The target is isopentenyl-diphosphate Delta-isomerase from an unclassified gammaproteobacterium.

Target sequence: MSKHPVSSPEEELILVDSSDKSIGYLSKLEAHQGTGTLHRAFSVFLFNKKGQLLLQQRSREKLLWPLFWSNSCCSPPRSGESPEKAVHRRLREELGVSSRVSFLFKFEYKAAFKDIGTEHELCWVWAGKIEEKNLSFNPSEIEAIRFVFPEELDSELARNGDQYTPWIKIEWQRIKEEYMSSIKDILV

Starting minibinder sequence: KEYTFTYRQRSKDGEEIEVIFRKESDDDDDDDDVFRIFEFFKRFFDNLAGWFFDDDDDEIEITMREQ

Modelled complex:
Amino acid sequence: MSKHPVSSPEEELILVDSSDKSIGYLSKLEAHQGTGTLHRAFSVFLFNKKGQLLLQQRSREKLLWPLFWSNSCCSPPRSGESPEKAVHRRLREELGVSSRVSFLFKFEYKAAFKDIGTEHELCWVWAGKIEEKNLSFNPSEIEAIRFVFPEELDSELARNGDQYTPWIKIEWQRIKEEYMSSIKDILV
Amino acid sequence: KEYTFTYRQRSKDGEEIEVIFRKESDDDDDDDDVFRIFEFFKRFFDNLAGWFFDDDDDEIEITMREQ
């Protein structure tokens, strides 16, 4: 299995307006410069059969939010990819898994990381089930992983929130408020 | 109808986050449904404010717009 990064600064991202309508393409490098350019992205929340969420710690090699803890997987789709195809490609590349996923919701956010760069995303949030025996994470993208129960994540965000990416805080809060029944259905 | 909720928080150190949620009301004539959507996002953003920059001097802006 290759140890090389799975993303390049020249890959093309899908630019969207705030209504999620495709309006063009831009390189990954250019999209994250300055105040950021709005592009489509996804986040995935994977739960094992015990009901624990897989968290990842972002690799020290990531430019934005290195070593921060986050949801199971996130990435922008490449130009020409369907949303579900992009999720499955990245799950395989980053975690080594082929999980089925269910779409939950979309939201838009913009967050700057120091003076280094900005994420500006129209994010599609997905949830799915993971079988731990198949997990083989890519060390160029992920520094560490952890499985936590929902209550443990609540405690972590309350006590150590500054160690977590801004988008997991937003996404998790909304999942708790509106989508826990969907998570239960996924685990049946 | 579609409602847009925008949350913005900026720290004195120049850190910034902006969040936009869109939510459709299935029943435009139900004032209770609109009120519940508003109360949900108000509570949601109040909870988020404590998780970000943790600075009493942060500037916080929350807006709602019907579309």

All structures and binding effects here are computed rather than measured, and they may be mistaken.

In the variant with Phe44 to Leu and Asn47 to Lys, the binder's predicted hold on the target is stronger. Both positions lie on the binder's helix, facing a helix of the target. Phe44 rests against target Ile170, Gln173 and Arg174; the smaller leucine keeps the last two, and binder Phe41 now reaches Arg174 as well. Asn47 only grazes target Gln173, whereas the longer, positively charged lysine lies against it and forms a salt bridge with target Glu177. The charge pair and the repacking are both plausible sources of the gain. Both substitutions enter the parent sequence, the best design so far, on which the next variant is built.

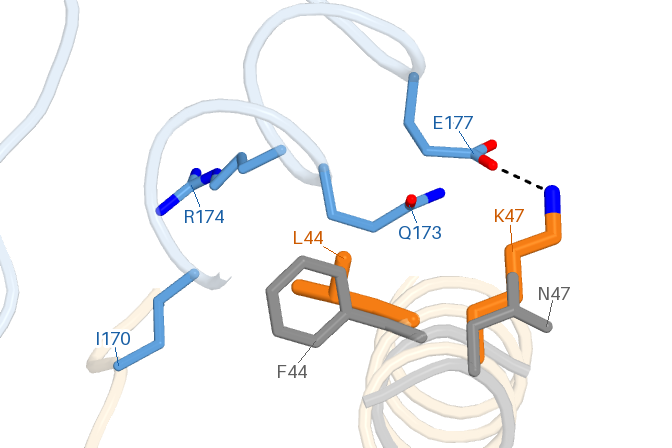
Phe44 to Leu and Asn47 to Lys beside target Ile170, Gln173, Arg174 and Glu177, with old side chains in gray, new ones in orange and target residues in blue. Throughout, dashed lines are the polar contacts of just the one model drawn; the text goes by what most predictions agree on, which may be fewer bonds.

Changing Ile17 to Phe and Trp51 to Phe appears, in the model, to compromise binding. On the binder's second strand, Ile17 packs against target Ala111, and phenylalanine extends that contact to Pro166 and Ile170. On the binder's helix, Phe51 keeps the tryptophan's packing with target Leu157, Lys169 and Gln173 but loses the backbone hydrogen bond to Lys169. Binder Leu48 also parts from target Gln173. The extra reach at 17 may come at the expense of the helix's fit, though either substitution could be responsible. Neither is kept.

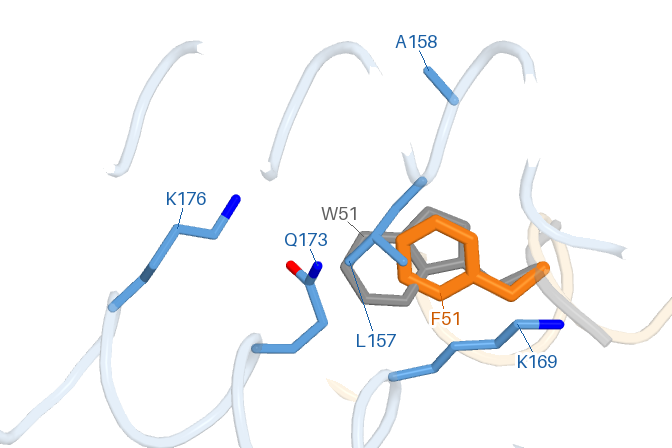
Trp51 to Phe, with target Leu157, Ala158, Lys169, Gln173 and Lys176.

Modelling Glu16 to Phe with Ile17 to Glu suggests much poorer binding to the target. In the parent sequence, Glu16 only brushes target Lys110, Ala111 and Ala112, while Ile17 sits against Ala111. The variant cannot be placed reliably on the target, so its contacts are unknown. One possible cause is that a carboxylate at 17 is costly to bury beside a nonpolar alanine. The parent sequence stands.

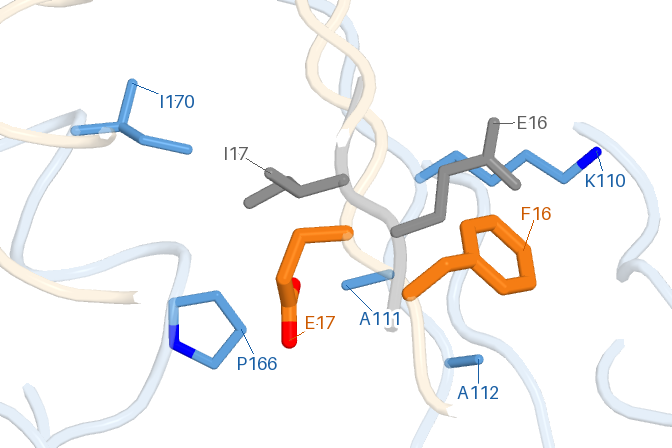
Ile17 to Glu and Glu16 to Phe, with target Lys110, Ala111, Ala112, Pro166 and Ile170.

When Glu16 to Leu, Phe40 to Tyr, Arg43 to Ala and Leu48 to Asp are introduced into the parent sequence, predicted binding is greatly weakened. Leu16 gains packing with target Lys110 and a backbone hydrogen bond with Ala112, but the binder's helix gives up a good deal. Tyr40 shifts from target Glu177 and Glu178 to Arg174 and Glu177. Alanine cannot make the salt bridge of Arg43 to target Glu177, and the short, charged Asp48 leaves the leucine's place against target Ile170 and Gln173 empty. Binder Phe21 also loses target Phe105, and binder Phe41 and Leu44 lose Arg174. The helix seems to be less well seated overall, and all four substitutions are dropped.

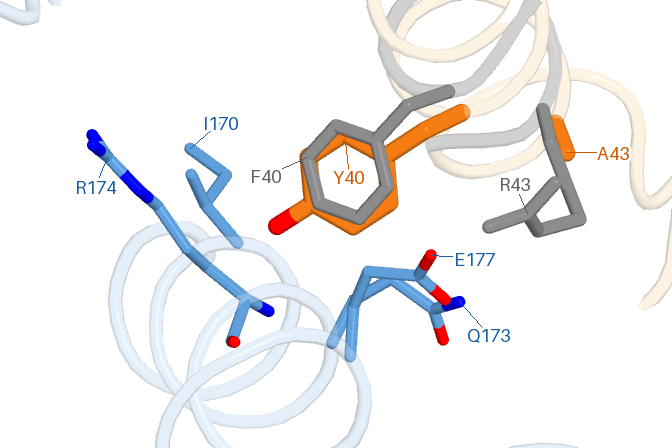
Phe40 to Tyr and Arg43 to Ala near target Ile170, Gln173, Arg174 and Glu177, with the old binder laid onto the new pose.

In the variant with Glu18 to Asp, Lys23 to Leu, Lys47 to Met and Leu48 to Asn, the binder's computed hold on the target is far weaker. Asp18 retains the backbone hydrogen bond with target Lys110, and Leu23 removes a positive charge from beside target Arg174 without making a contact of its own. Met47 loses both the lysine's packing on target Gln173 and its salt bridge with Glu177, while Asn48 loses Ile170 and Gln173. Some contacts appear elsewhere, including binder Ile17 with target Ile170, but binder Phe21, Phe40 and Phe41 come away from target Phe105, Glu178 and Arg174, respectively. As in the previous variant, a polar residue at 48 accompanies a large loss, although it is not tested alone. Nothing is carried forward.

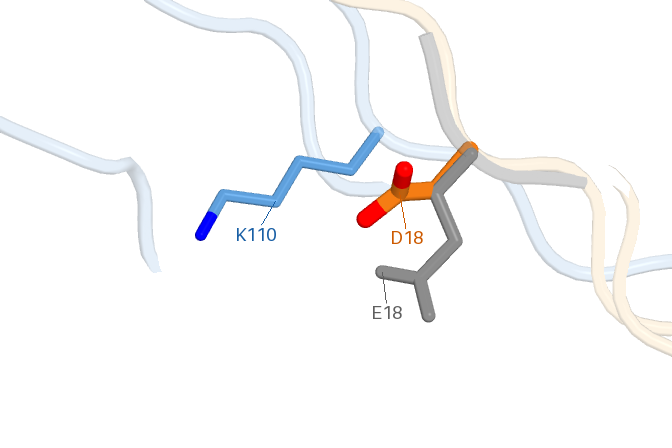
Glu18 to Asp, with target Lys110.

By prediction, Phe41 to Trp appears to compromise binding severely. This helix position packs against target Arg174 with either side chain, so the contacts do not explain the loss. The larger indole ring may fit poorly at the interface or within the binder itself. Phe41 stays.

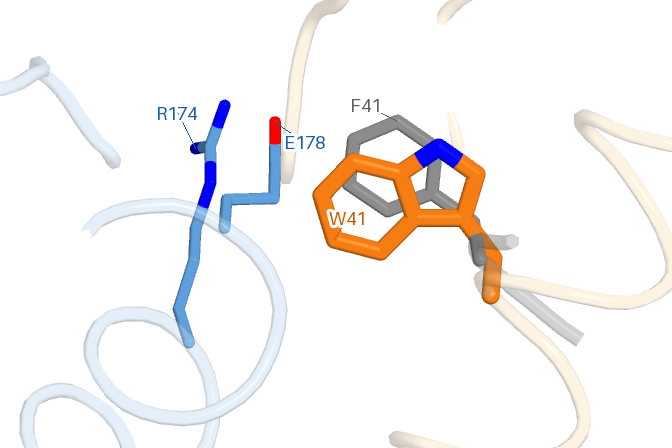
Phe41 to Trp, with target Arg174 and Glu178.

Modelling Glu18 to Ala with Arg22 to Ser suggests poorer binding to the target. Ala18 keeps the hydrogen bond with target Lys110, as expected of a bond made by the backbone. Further along the same strand, Arg22 packs against target Ser18, in a loop, and hydrogen bonds to its backbone. Serine is too short to do the same and merely skims target Arg174. Losing the loop contact is a likely cause, though removing a negative charge near Lys110 could also matter. The parent sequence is retained.

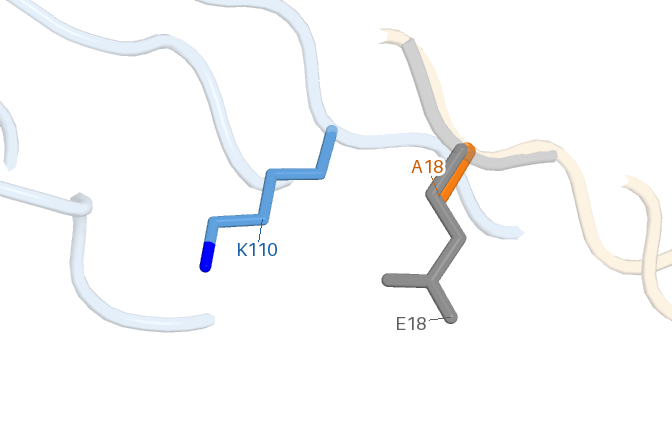
Glu18 to Ala, with target Lys110.

When Phe41 to Ile is introduced into the parent sequence, binding is predicted to be much weakened. Isoleucine makes no lasting contact with the target, and the effect spreads: binder Phe21 loses target Phe105, Leu44 loses target Arg174, and Lys47 loses its salt bridge with target Glu177. Since a larger aromatic and a smaller branched side chain both fare badly, the size and flat shape of phenylalanine probably help to position the helix. The substitution is discarded.

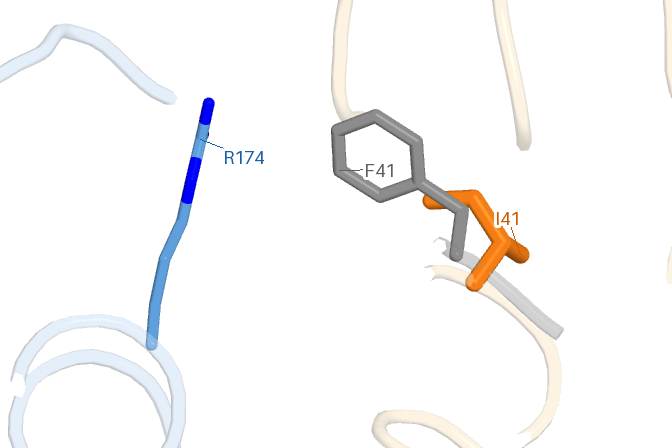
Phe41 to Ile, with target Arg174.

In the variant with Ile17 to Gln, Glu18 to Gln, Ile20 to Tyr and Phe52 to Leu, the binder's expected hold on the target is far weaker. In the parent sequence, Ile17 covers target Ala111, while Glu18 and Ile20 pair through their backbones with target Lys110 and Glu108, and Ile20 also packs on Glu108. Phe52, in the loop after the binder's helix, lies against target Pro166, Lys169 and Ile170. The model finds no dependable arrangement for the variant, so the loss cannot be traced to one position. None of the four is adopted.

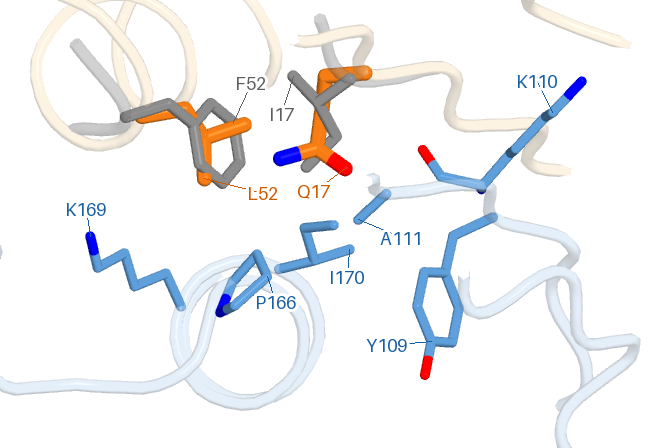
Phe52 to Leu and Ile17 to Gln, with target Tyr109, Lys110, Ala111, Pro166, Lys169 and Ile170.

According to the calculation, Trp51 to Leu appears to boost binding. Tryptophan packs against target Leu157, Lys169 and Gln173, whereas leucine here packs only against Lys169 and preserves the backbone hydrogen bond to it. A smaller footprint does not in itself explain a gain. Leucine favors helices and may let this end of the helix settle more comfortably; the earlier variant with Phe51, by contrast, lacks the hydrogen bond. Leu51 joins the parent sequence.

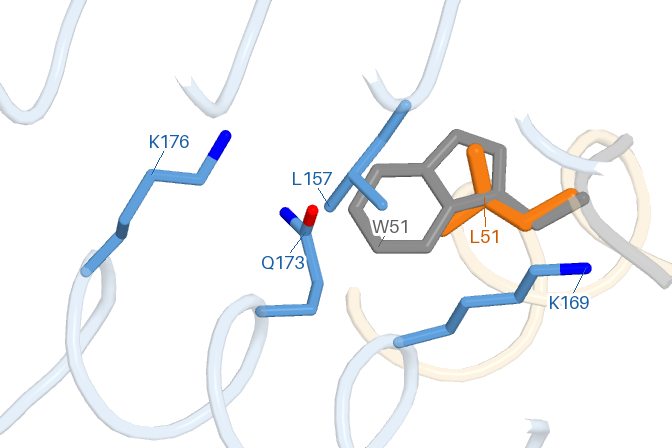
Trp51 to Leu, with target Leu157, Lys169, Gln173 and Lys176.

Modelling Thr4 to Ala, Lys23 to Glu, Ser25 to Leu and Asp30 to Ser together suggests better binding to the target. Binder positions 4 and 25, on the strands, and 30, in a loop, make no persistent target contact before or after. Lys23, on the second strand, has only a glancing contact with target Glu178, and in earlier models it sits close to the like charge of target Arg174. Glutamate forms a salt bridge with that arginine, while binder Phe40 loses a contact with it. The charge reversal is the most evident explanation, but the other three may contribute through the binder's fold. All four pass into the parent sequence.

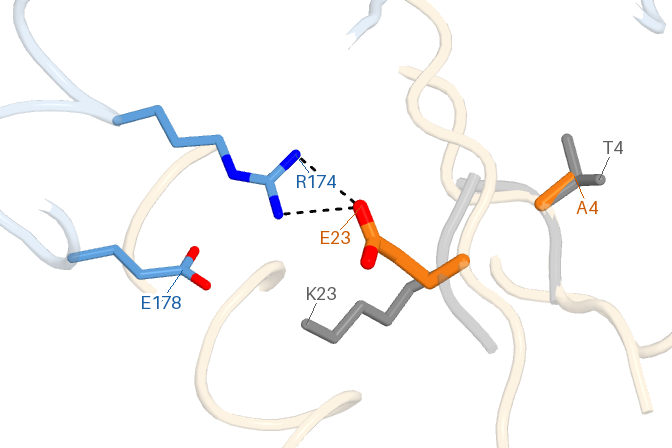
Lys23 to Glu and Thr4 to Ala, with target Arg174 and Glu178.

When Arg43 to Met and Leu44 to Gln are introduced into the parent sequence, modelled binding is weakened. Arg43 no longer has a stable target contact in this background, and methionine only just reaches target Glu177. Gln44 hydrogen bonds to target Gln173 and packs against it and Glu177, but gives up the leucine's contact with Arg174. A new hydrogen bond may not repay the loss of nonpolar packing, since glutamine must shed water to make it. Both substitutions are set aside.

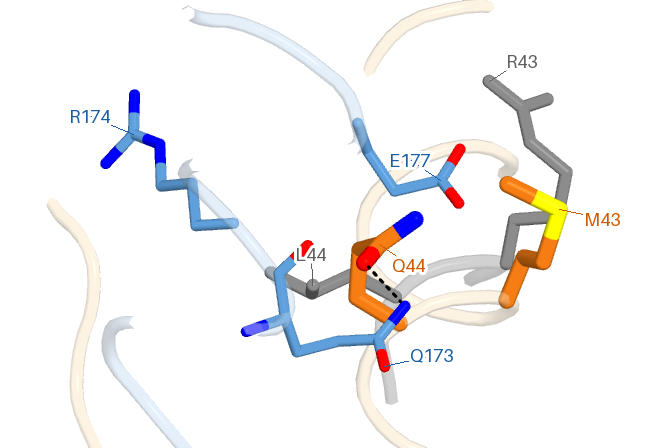
Leu44 to Gln and Arg43 to Met, with target Gln173, Arg174 and Glu177.

In the variant with Ile17 to Tyr, Phe21 to Gly, Phe40 to Arg and Phe52 to Met, the binder's predicted hold on the target is much weaker. Phe21 normally reaches from the binder's strand to target Phe105, Phe107, Ile170 and Arg174, bridging the target's strand and helix. Glycine has no side chain to fill that space and tends to destabilize strands. The residues that cover target Ala111 (Ile17), Glu177 and Glu178 (Phe40), and the Pro166 patch (Phe52) change at the same time. No credible binding position emerges, so the blame cannot be divided. The parent sequence is unchanged.

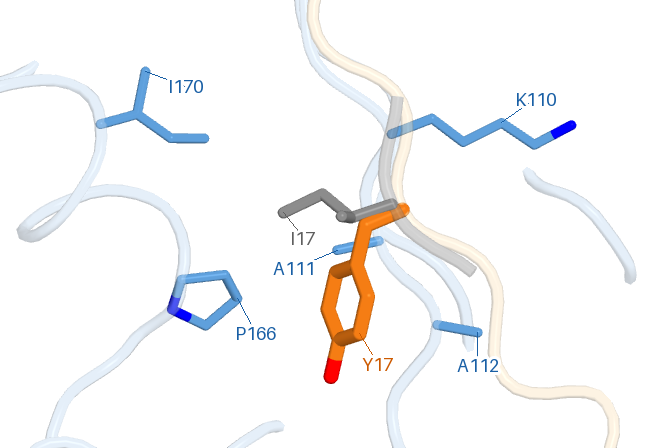
Ile17 to Tyr, with target Lys110, Ala111, Ala112, Pro166 and Ile170.

Combining Ile17 to Met, Phe21 to Trp, Glu23 to Tyr and Arg43 to Asn appears, in the model, to compromise binding heavily. Met17 trades firm packing on target Ala111 for faint contacts with Lys110, Ala111 and Ile170. Trp21 keeps target Phe107, Ile170 and Arg174 but loses Phe105 despite its greater size. Tyr23 gives up the salt bridge with target Arg174, Asn43 scarcely meets target Glu177, and binder Leu51 stops packing on target Lys169. These losses probably add up, and the variant is not pursued.

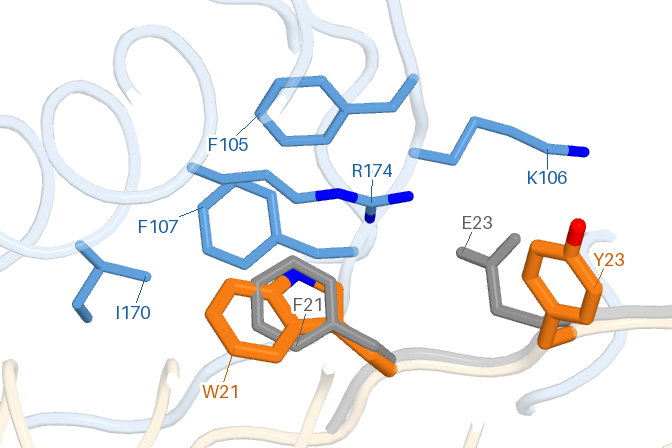
Phe21 to Trp and Glu23 to Tyr, with target Phe105, Lys106, Phe107, Ile170 and Arg174.

Modelling Asp46 to Arg suggests essentially unchanged binding to the target. Neither side chain at this helix position makes a sustained target contact, which probably explains why even a charge reversal matters so little. Asp46 is retained.

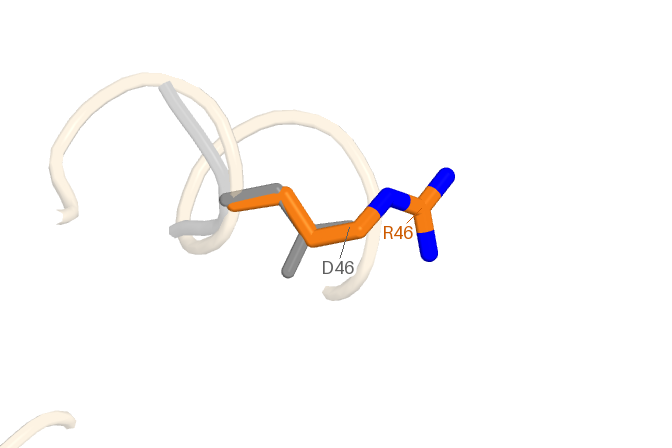
Asp46 to Arg, with no target residue close enough to be drawn.

The best design carries Thr4 to Ala, Lys23 to Glu, Ser25 to Leu, Asp30 to Ser, Phe44 to Leu, Asn47 to Lys and Trp51 to Leu. It is predicted to bind far better than the starting design, with a confidently modelled interface.

Final sequence: KEYAFTYRQRSKDGEEIEVIFREELDDDDSDDDVFRIFEFFKRLFDKLAGLFFDDDDDEIEITMREQ

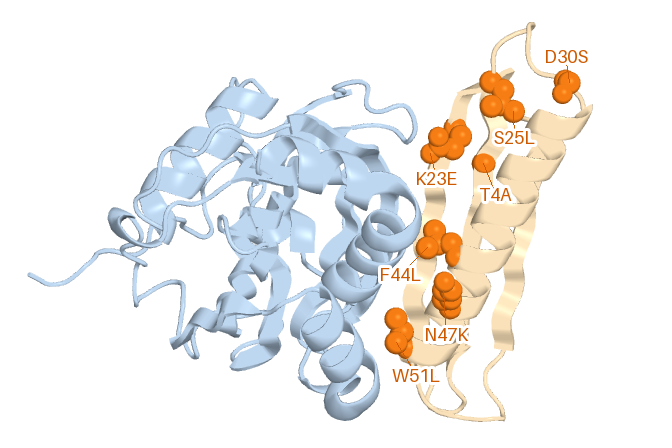
The whole final complex, with the target in pale blue, the binder in pale orange and side chains that differ from the start as orange spheres.

The predictions favor a binder that pairs a strand with the target's strand and lays a helix along the target's helix. Binder positions 18 and 20 supply backbone hydrogen bonds to target Lys110 and Glu108. Around them, nonpolar side chains carry the packing: Ile17 on target Ala111, Val19 on Ile170, and Phe21 among Phe105, Phe107, Ile170 and Arg174. From the binder's helix and the following loop, Phe40 covers target Glu177 and Glu178, Phe41 meets Arg174, and Phe52 covers Pro166, Lys169 and Ile170. Leucine suits binder positions 44, 48 and 51, which in the final model line the target from Arg174 and Gln173 through Ile170 to Lys169 and Leu157.

At the edges, the predictions favor long polar side chains matched to their partners: Glu23 for target Arg174, Lys47 for target Glu177, and Arg22 for the backbone of target Ser18. They argue most directly against tryptophan or isoleucine at binder position 41, and prefer leucine to tryptophan at 51. Less certainly, because the evidence comes from combined substitutions, they discourage polar residues at 44 and 48, a short side chain at 22, and replacing Ile17, Phe21, Phe40 or Phe52.